The target is a DUF35 domain-containing protein.

Target sequence: MKSRVPFRQGLFEEADGEGTLLGARCRQCGQIIFPRRETCLNCLGKDLEPVRLSRHGQLYSYTIVHMPSEHFPPPYAIGWIELAEGIRVFSQIRGWQESPLKTGRDMRLTIEKLWEEADREVTGYVFRPAGKGGAG

Starting minibinder: GKKRNYLVYLHPADKEGKMIATLIDDNGEALEVKTIKEGAKSVVFRGNKVFLPPSKKLSDLSSVFKVTLKDN

Structure prediction before any mutation:
């Protein structure tokens, strides 16, 4: 069995098959940011605390990519997910072929294999439509 | 620097005239996110001037296009 490694350290944690995005809250202005950074993107303050972000959100915008990529065969979906914290997270979107995408649709976070390497699976976060968009 | 391929995801202008451009690497990660005014002809990503396709006001359509940039 191949080992599983995240595509980038520090973006998310995974426990019991569930994932959580790791952001920060600026203690000076209250702005929440993702990914975590040493400097607030709103006020440039440097006093930030870690925060775990919502695992559900709404589809803000998306597109279907038909161009080749190194790791992702087309077609695949990408877009922005708006979270309850008032921020948007850029993400690959999956499940769109089975459940059509629509702006404003409820979306849920999952941690999934993004691609494989010789001795390991590379994992990352994606968002999928939450619930059913209609009778299955 | 070497030339590398990226995607630019361009959210069309909102009713306040703001557009959002996102530079995406080959791992699918958003490397830079910039807010620009509607009508802007270009944006700078990683020290490179990137010319934007024409856009229409008050469009909900997002677009994506490939660019080749030199790393700085």

All structures, and every gain, loss or tie below, are computed estimates rather than measurements.

## Variant 1

In the binder, Leu7 touches target Met67, Ile24 target Phe90, and Val64 target Thr63 and Met67. Where does Leu7→Asp + Ile24→Ala + Val64→Met stand against the starting design, our baseline?

Prediction: Far behind, with no reliable pose. Charging one hydrophobic contact and shrinking another may be responsible.

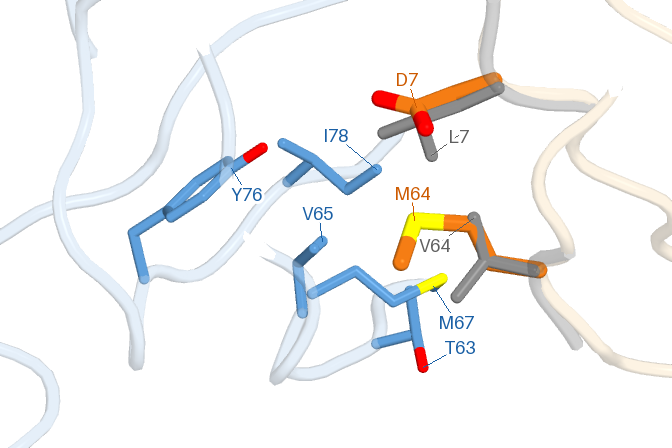
Val64→Met and Leu7→Asp on the baseline's pose, old side chains gray and new orange, with target Thr63, Val65 and Met67 in blue. These views use one predicted model apiece and draw its polar contacts as dashes; some don't hold up in repeat predictions, and the text doesn't count them.

## Variant 2

Binder Tyr9 hydrogen-bonds to target Ser61 and the Tyr62 backbone, amid target Ile78, Trp80 and Phe90. Binder Asp26 meets target Glu70, and Val33 target Trp80. Does Tyr9→Asn + Asp26→Glu + Val33→Leu compromise modelled binding?

Prediction: Yes, severely. No convincing complex emerges, perhaps because asparagine is too small and polar for that pocket.

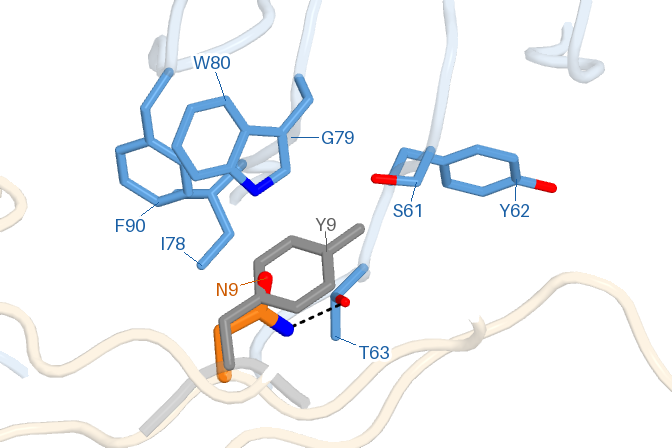
Tyr9→Asn among target Ser61, Tyr62, Trp80 and Phe90.

## Variant 3

Say we make Tyr9→Val + Asp26→Ala, replacing the same pocket ring and the acid beside target Glu70. Gain, loss or no real change?

Prediction: A large loss, without a dependable pose. Valine is hydrophobic but probably too short to replace a ring.

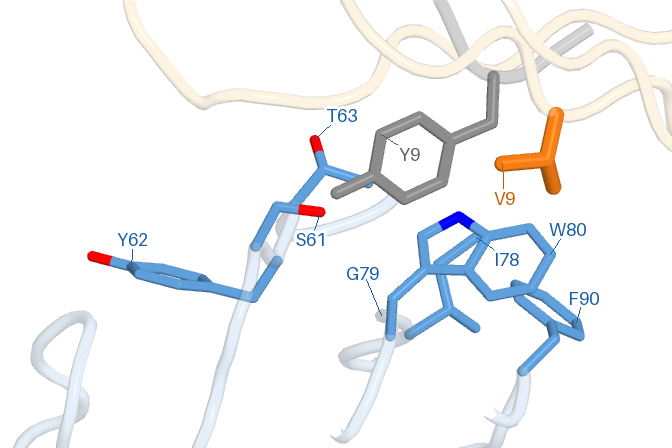
Tyr9→Val with target Ile78, Trp80 and Phe90.

## Variant 4

Binder Phe65 grazes target Met67. If we change it alongside the pocket ring and that acid, in Tyr9→Phe + Asp26→Glu + Phe65→Val, does predicted binding drop?

Prediction: No, it rises sharply, and all three swaps enter the baseline. Phe9 gives up tyrosine's hydrogen bonds but adds packing against target Ser61 and Gly79, suggesting that ring fit matters more than the hydroxyl. Binder His11 now bonds to target Ser61 and touches target Trp80, while Leu7 reaches target Val65.

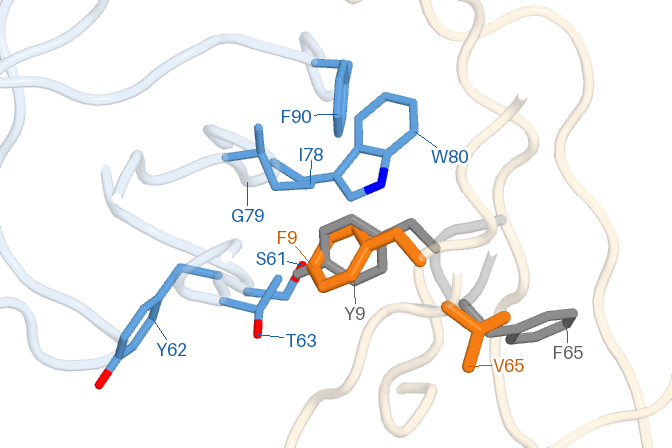
Tyr9→Phe and Phe65→Val with target Ser61, Gly79, Trp80 and Phe90.

## Variant 5

Binder Asp14 hydrogen-bonds to target Tyr60 and salt-bridges target Arg88; Asn27 bonds to target His71 and touches target Trp115. Is Asp14→Trp + Asn27→Ile expected to bind more tightly?

Prediction: No, much more weakly. Trp14 reaches target Thr103 and Ile27 target Phe7, but this apparently cannot repay the lost salt bridge and side-chain hydrogen bonds.

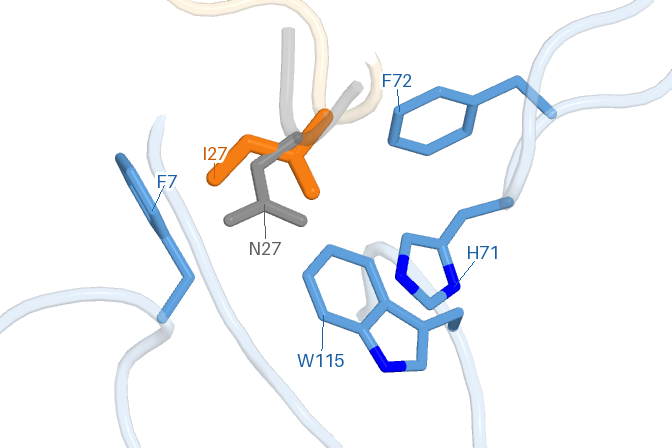
Asn27→Ile near target Phe7, His71 and Trp115.

## Variant 6

Binder Thr22, Asn27 and Lys66 hydrogen-bond to the target's Trp80, His71 and Pro68 backbone, respectively. Does Thr22→Met + Asn27→Tyr + Lys66→Tyr match, exceed or fall short of the baseline?

Prediction: It falls far short, and its placement is uncertain. Bulkier side chains may disrupt those bonds.

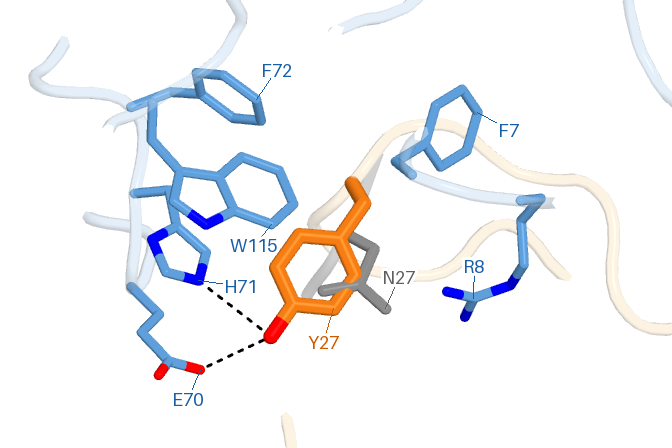
Asn27→Tyr near target His71, Phe72 and Trp115.

## Variant 7

Binder His11 bonds to target Ser61, Ala30 rests on target Trp80 and Phe90, and Ser62 skims target Tyr62 and Thr63. Where does His11→Arg + Ala30→Tyr + Ser62→Tyr stand?

Prediction: Well behind the baseline, lacking a trustworthy pose. Every swap adds bulk, so crowding is plausible.

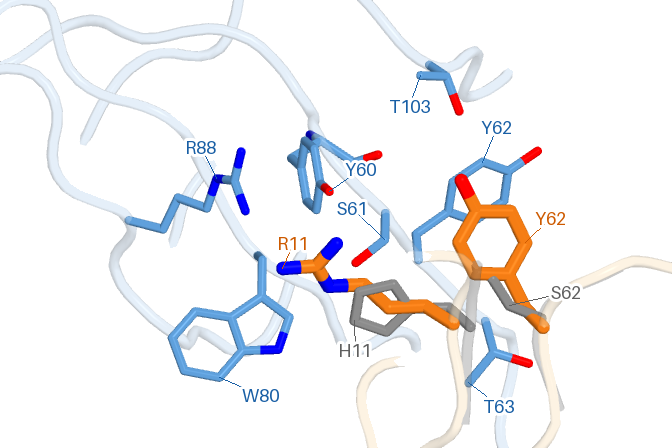
His11→Arg and Ser62→Tyr on the baseline's pose, with target Tyr60, Ser61, Tyr62 and Trp80.

## Variant 8

Binder Phe9 fills the pocket by target Trp80, and Glu26 lies near target Glu70. Does Phe9→Tyr + Glu26→Asp compromise computed binding?

Prediction: No, it is about the same, and the baseline stays. Tyr9 recovers its hydrogen bonds while binder His11 loses its bond to target Ser61, possibly an even trade.

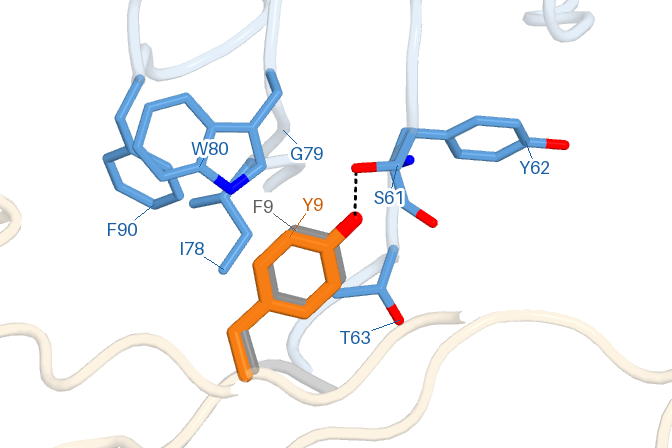
Phe9→Tyr with target Ser61, Tyr62 and Trp80.

## Variant 9

Binder Leu7 leans on target Val65 and Met67, and Ile24 on target Phe90. Suppose we introduce Leu7→Lys + Ile24→Met: gain, loss or neither?

Prediction: A heavy loss, with no settled pose. Charge at position 7 probably suits this hydrophobic patch poorly, though Ile24 changed in both variants that tried it.

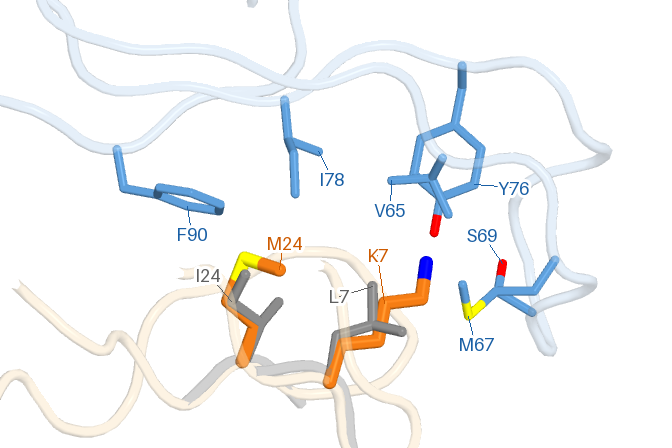
Leu7→Lys and Ile24→Met on the baseline's pose, with target Val65, Met67 and Phe90.

## Variant 10

Binder Pro12 brushes target Tyr60, while Asp14 and Glu29 pair with target Arg88 and Arg8, respectively. With Pro12→Gln + Asp14→Asn + Glu29→Leu, does predicted binding go down?

Prediction: Yes, steeply. Asn14 still touches target Tyr60, and Leu29 target Phe7, but both salt bridges and a side-chain bond to that tyrosine vanish, the likely cause.

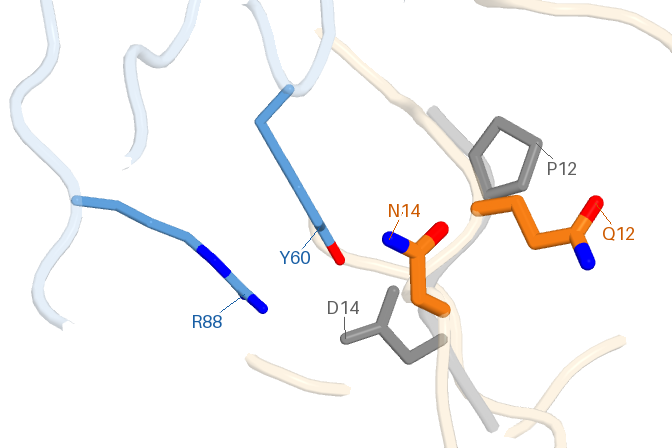
Asp14→Asn and Pro12→Gln beside target Tyr60 and Arg88.

## Variant 11

Binder Phe9 reaches target Ile78, Gly79 and Trp80, and Asn27 bonds to target His71. Is Phe9→Met + Asn27→Tyr modelled to bind more tightly?

Prediction: No, far more weakly. Met9 loses those contacts, and Tyr27 touches the histidine without bonding. A flexible chain may fill the pocket less well than a flat ring.

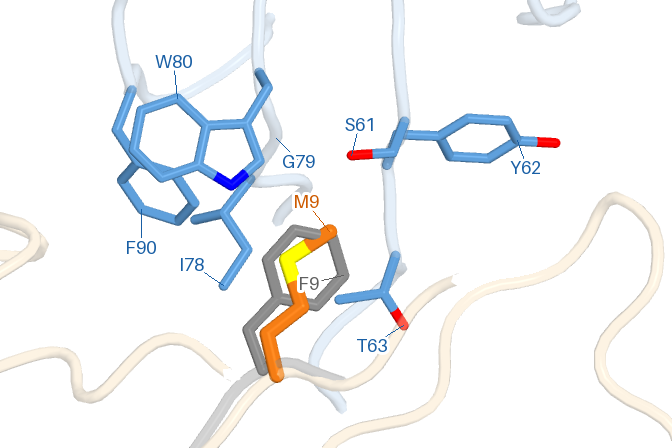
Phe9→Met among target Ile78, Gly79, Trp80 and Phe90.

## Variant 12

Binder His11 and Thr22 both touch target Trp80, bonding to target Ser61 and Trp80, respectively. Does His11→Asn + Thr22→Met equal, beat or trail the baseline?

Prediction: It trails badly, with no clear docking position. Methionine lacks threonine's hydroxyl and asparagine lacks histidine's ring; either could matter.

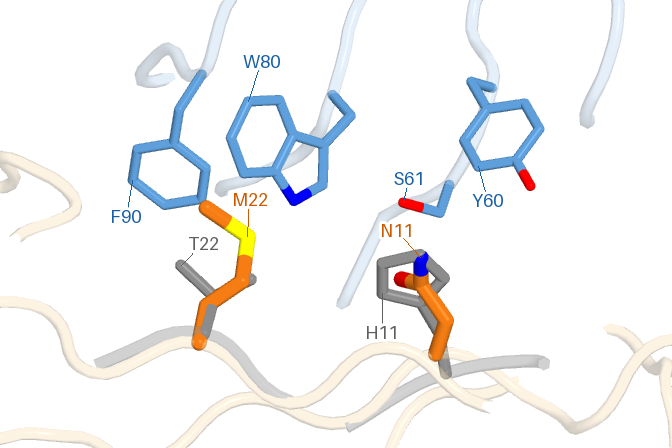
His11→Asn and Thr22→Met on the baseline's pose, with target Tyr60, Ser61 and Trp80.

## Variant 13

Binder Lys3 makes no lasting contact, Gly28 grazes target Phe72 and Phe90, and Glu29 engages target Phe7 and Arg8. Where does Lys3→Arg + Gly28→Phe + Glu29→Asp stand?

Prediction: Behind the baseline. Phe28 packs against target Phe72, Tyr76, Ile78 and Gln92, and Asp29 keeps the salt bridge. Lost packing with target Phe7 and Val65, plus the broken bond to target His71, may outweigh this.

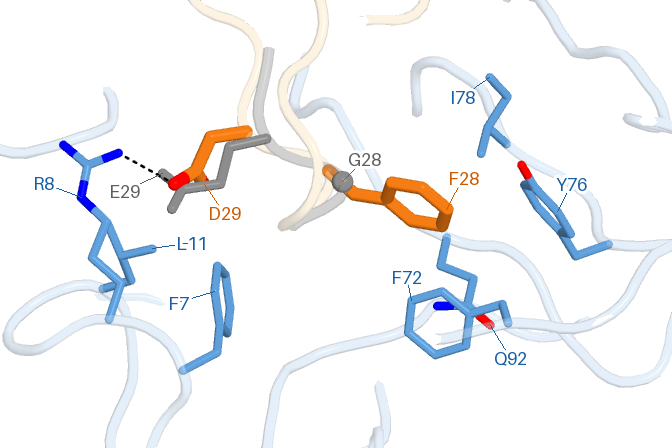
Gly28→Phe and Glu29→Asp with target Phe7, Arg8, Phe72 and Tyr76.

## Variant 14

Binder Phe9 occupies the pocket, Asn27 meets target His71 and Trp115, and Val64 touches target Thr63, Val65 and Met67. Does Phe9→Trp + Asn27→Tyr + Val64→Leu harm predicted binding?

Prediction: Yes, greatly. Trp9 and Leu64 keep their partners, but Tyr27 loses the histidine bond and tryptophan contact. Binder Thr22 also parts from target Trp80, perhaps displaced by the larger ring.

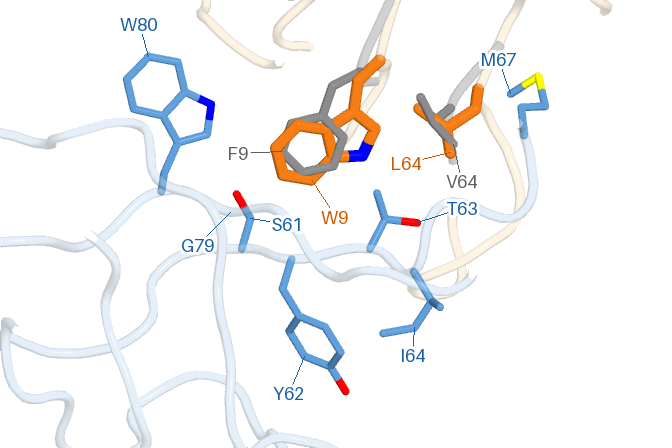
Phe9→Trp and Val64→Leu with target Thr63, Met67 and Trp80.

## Variant 15

Binder Glu26 sits near target Glu70, and binder Val65 skims target Met67. Say we make Glu26→Asp + Val65→Phe. Gain, loss or no real change?

Prediction: A gain, and both swaps join the baseline. Their contacts are essentially unchanged and do not explain it.

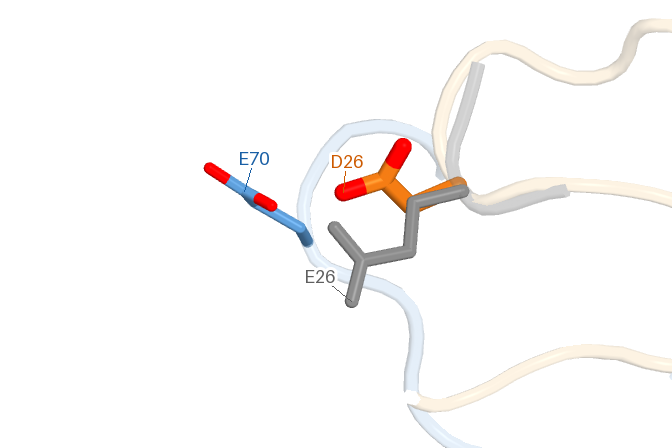
Glu26→Asp beside target Glu70.

## Variant 16

Binder Phe9 sits in the pocket, Glu16 has no stable contact, and Gly28 brushes target Phe72 and Phe90. With Phe9→Tyr + Glu16→Pro + Gly28→Leu, does modelled binding fall?

Prediction: No, it holds roughly steady, and the baseline stays. Tyr9 regains its hydrogen bonds, and Leu28 meets target Phe72, Tyr76, Ile78 and Gln92. Binder His11 switches its bond from target Ser61 to Trp80, while binder Thr22 loses its own, so gains and losses may cancel.

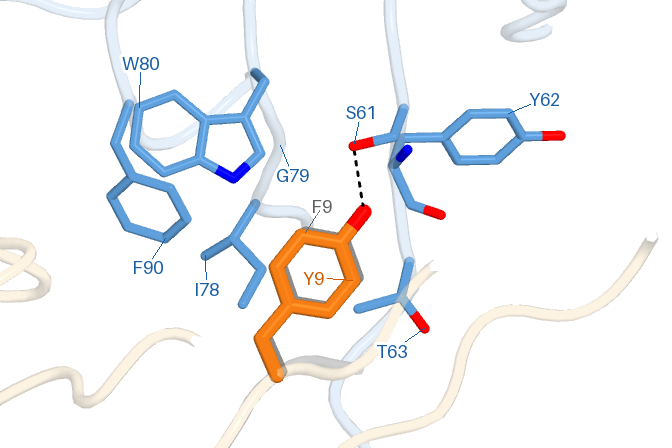
Phe9→Tyr among target Ser61, Tyr62, Trp80 and Phe90.

## What the target wants

The best design is variant 15: GKKRNYLVFLHPADKEGKMIATLIDDNGEALEVKTIKEGAKSVVFRGNKVFLPPSKKLSDLSSVFKVTLKDN

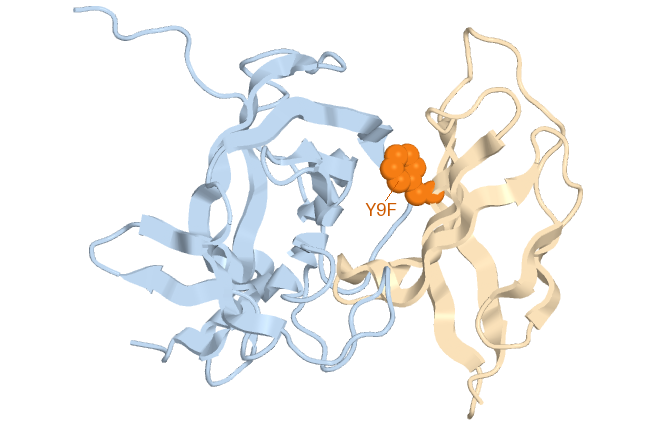
The final complex, target pale blue and binder pale orange, with Tyr9→Phe as orange spheres.

Only Tyr9→Phe separates this design from the start, so that swap alone yields a large predicted gain. Context matters, however: variants 8 and 16 carry tyrosine and match their baselines.

The predictions favor a six-membered aromatic ring at binder position 9, against target Tyr62, Trp80 and Phe90. Around it, they favor the binder's hydrophobic Leu7, Ile24, Val33 and Val64, and a small Ala30. They also favor keeping binder His11, Thr22 and Asn27 for hydrogen bonds, and acids at 14 and 29 facing target Arg88 and Arg8.

They disfavor non-aromatic residues or tryptophan at binder position 9, charge at 7, bulk at 22, 27 or 30, and losing the salt bridges. Because those swaps came in groups, each individual warning remains an inference.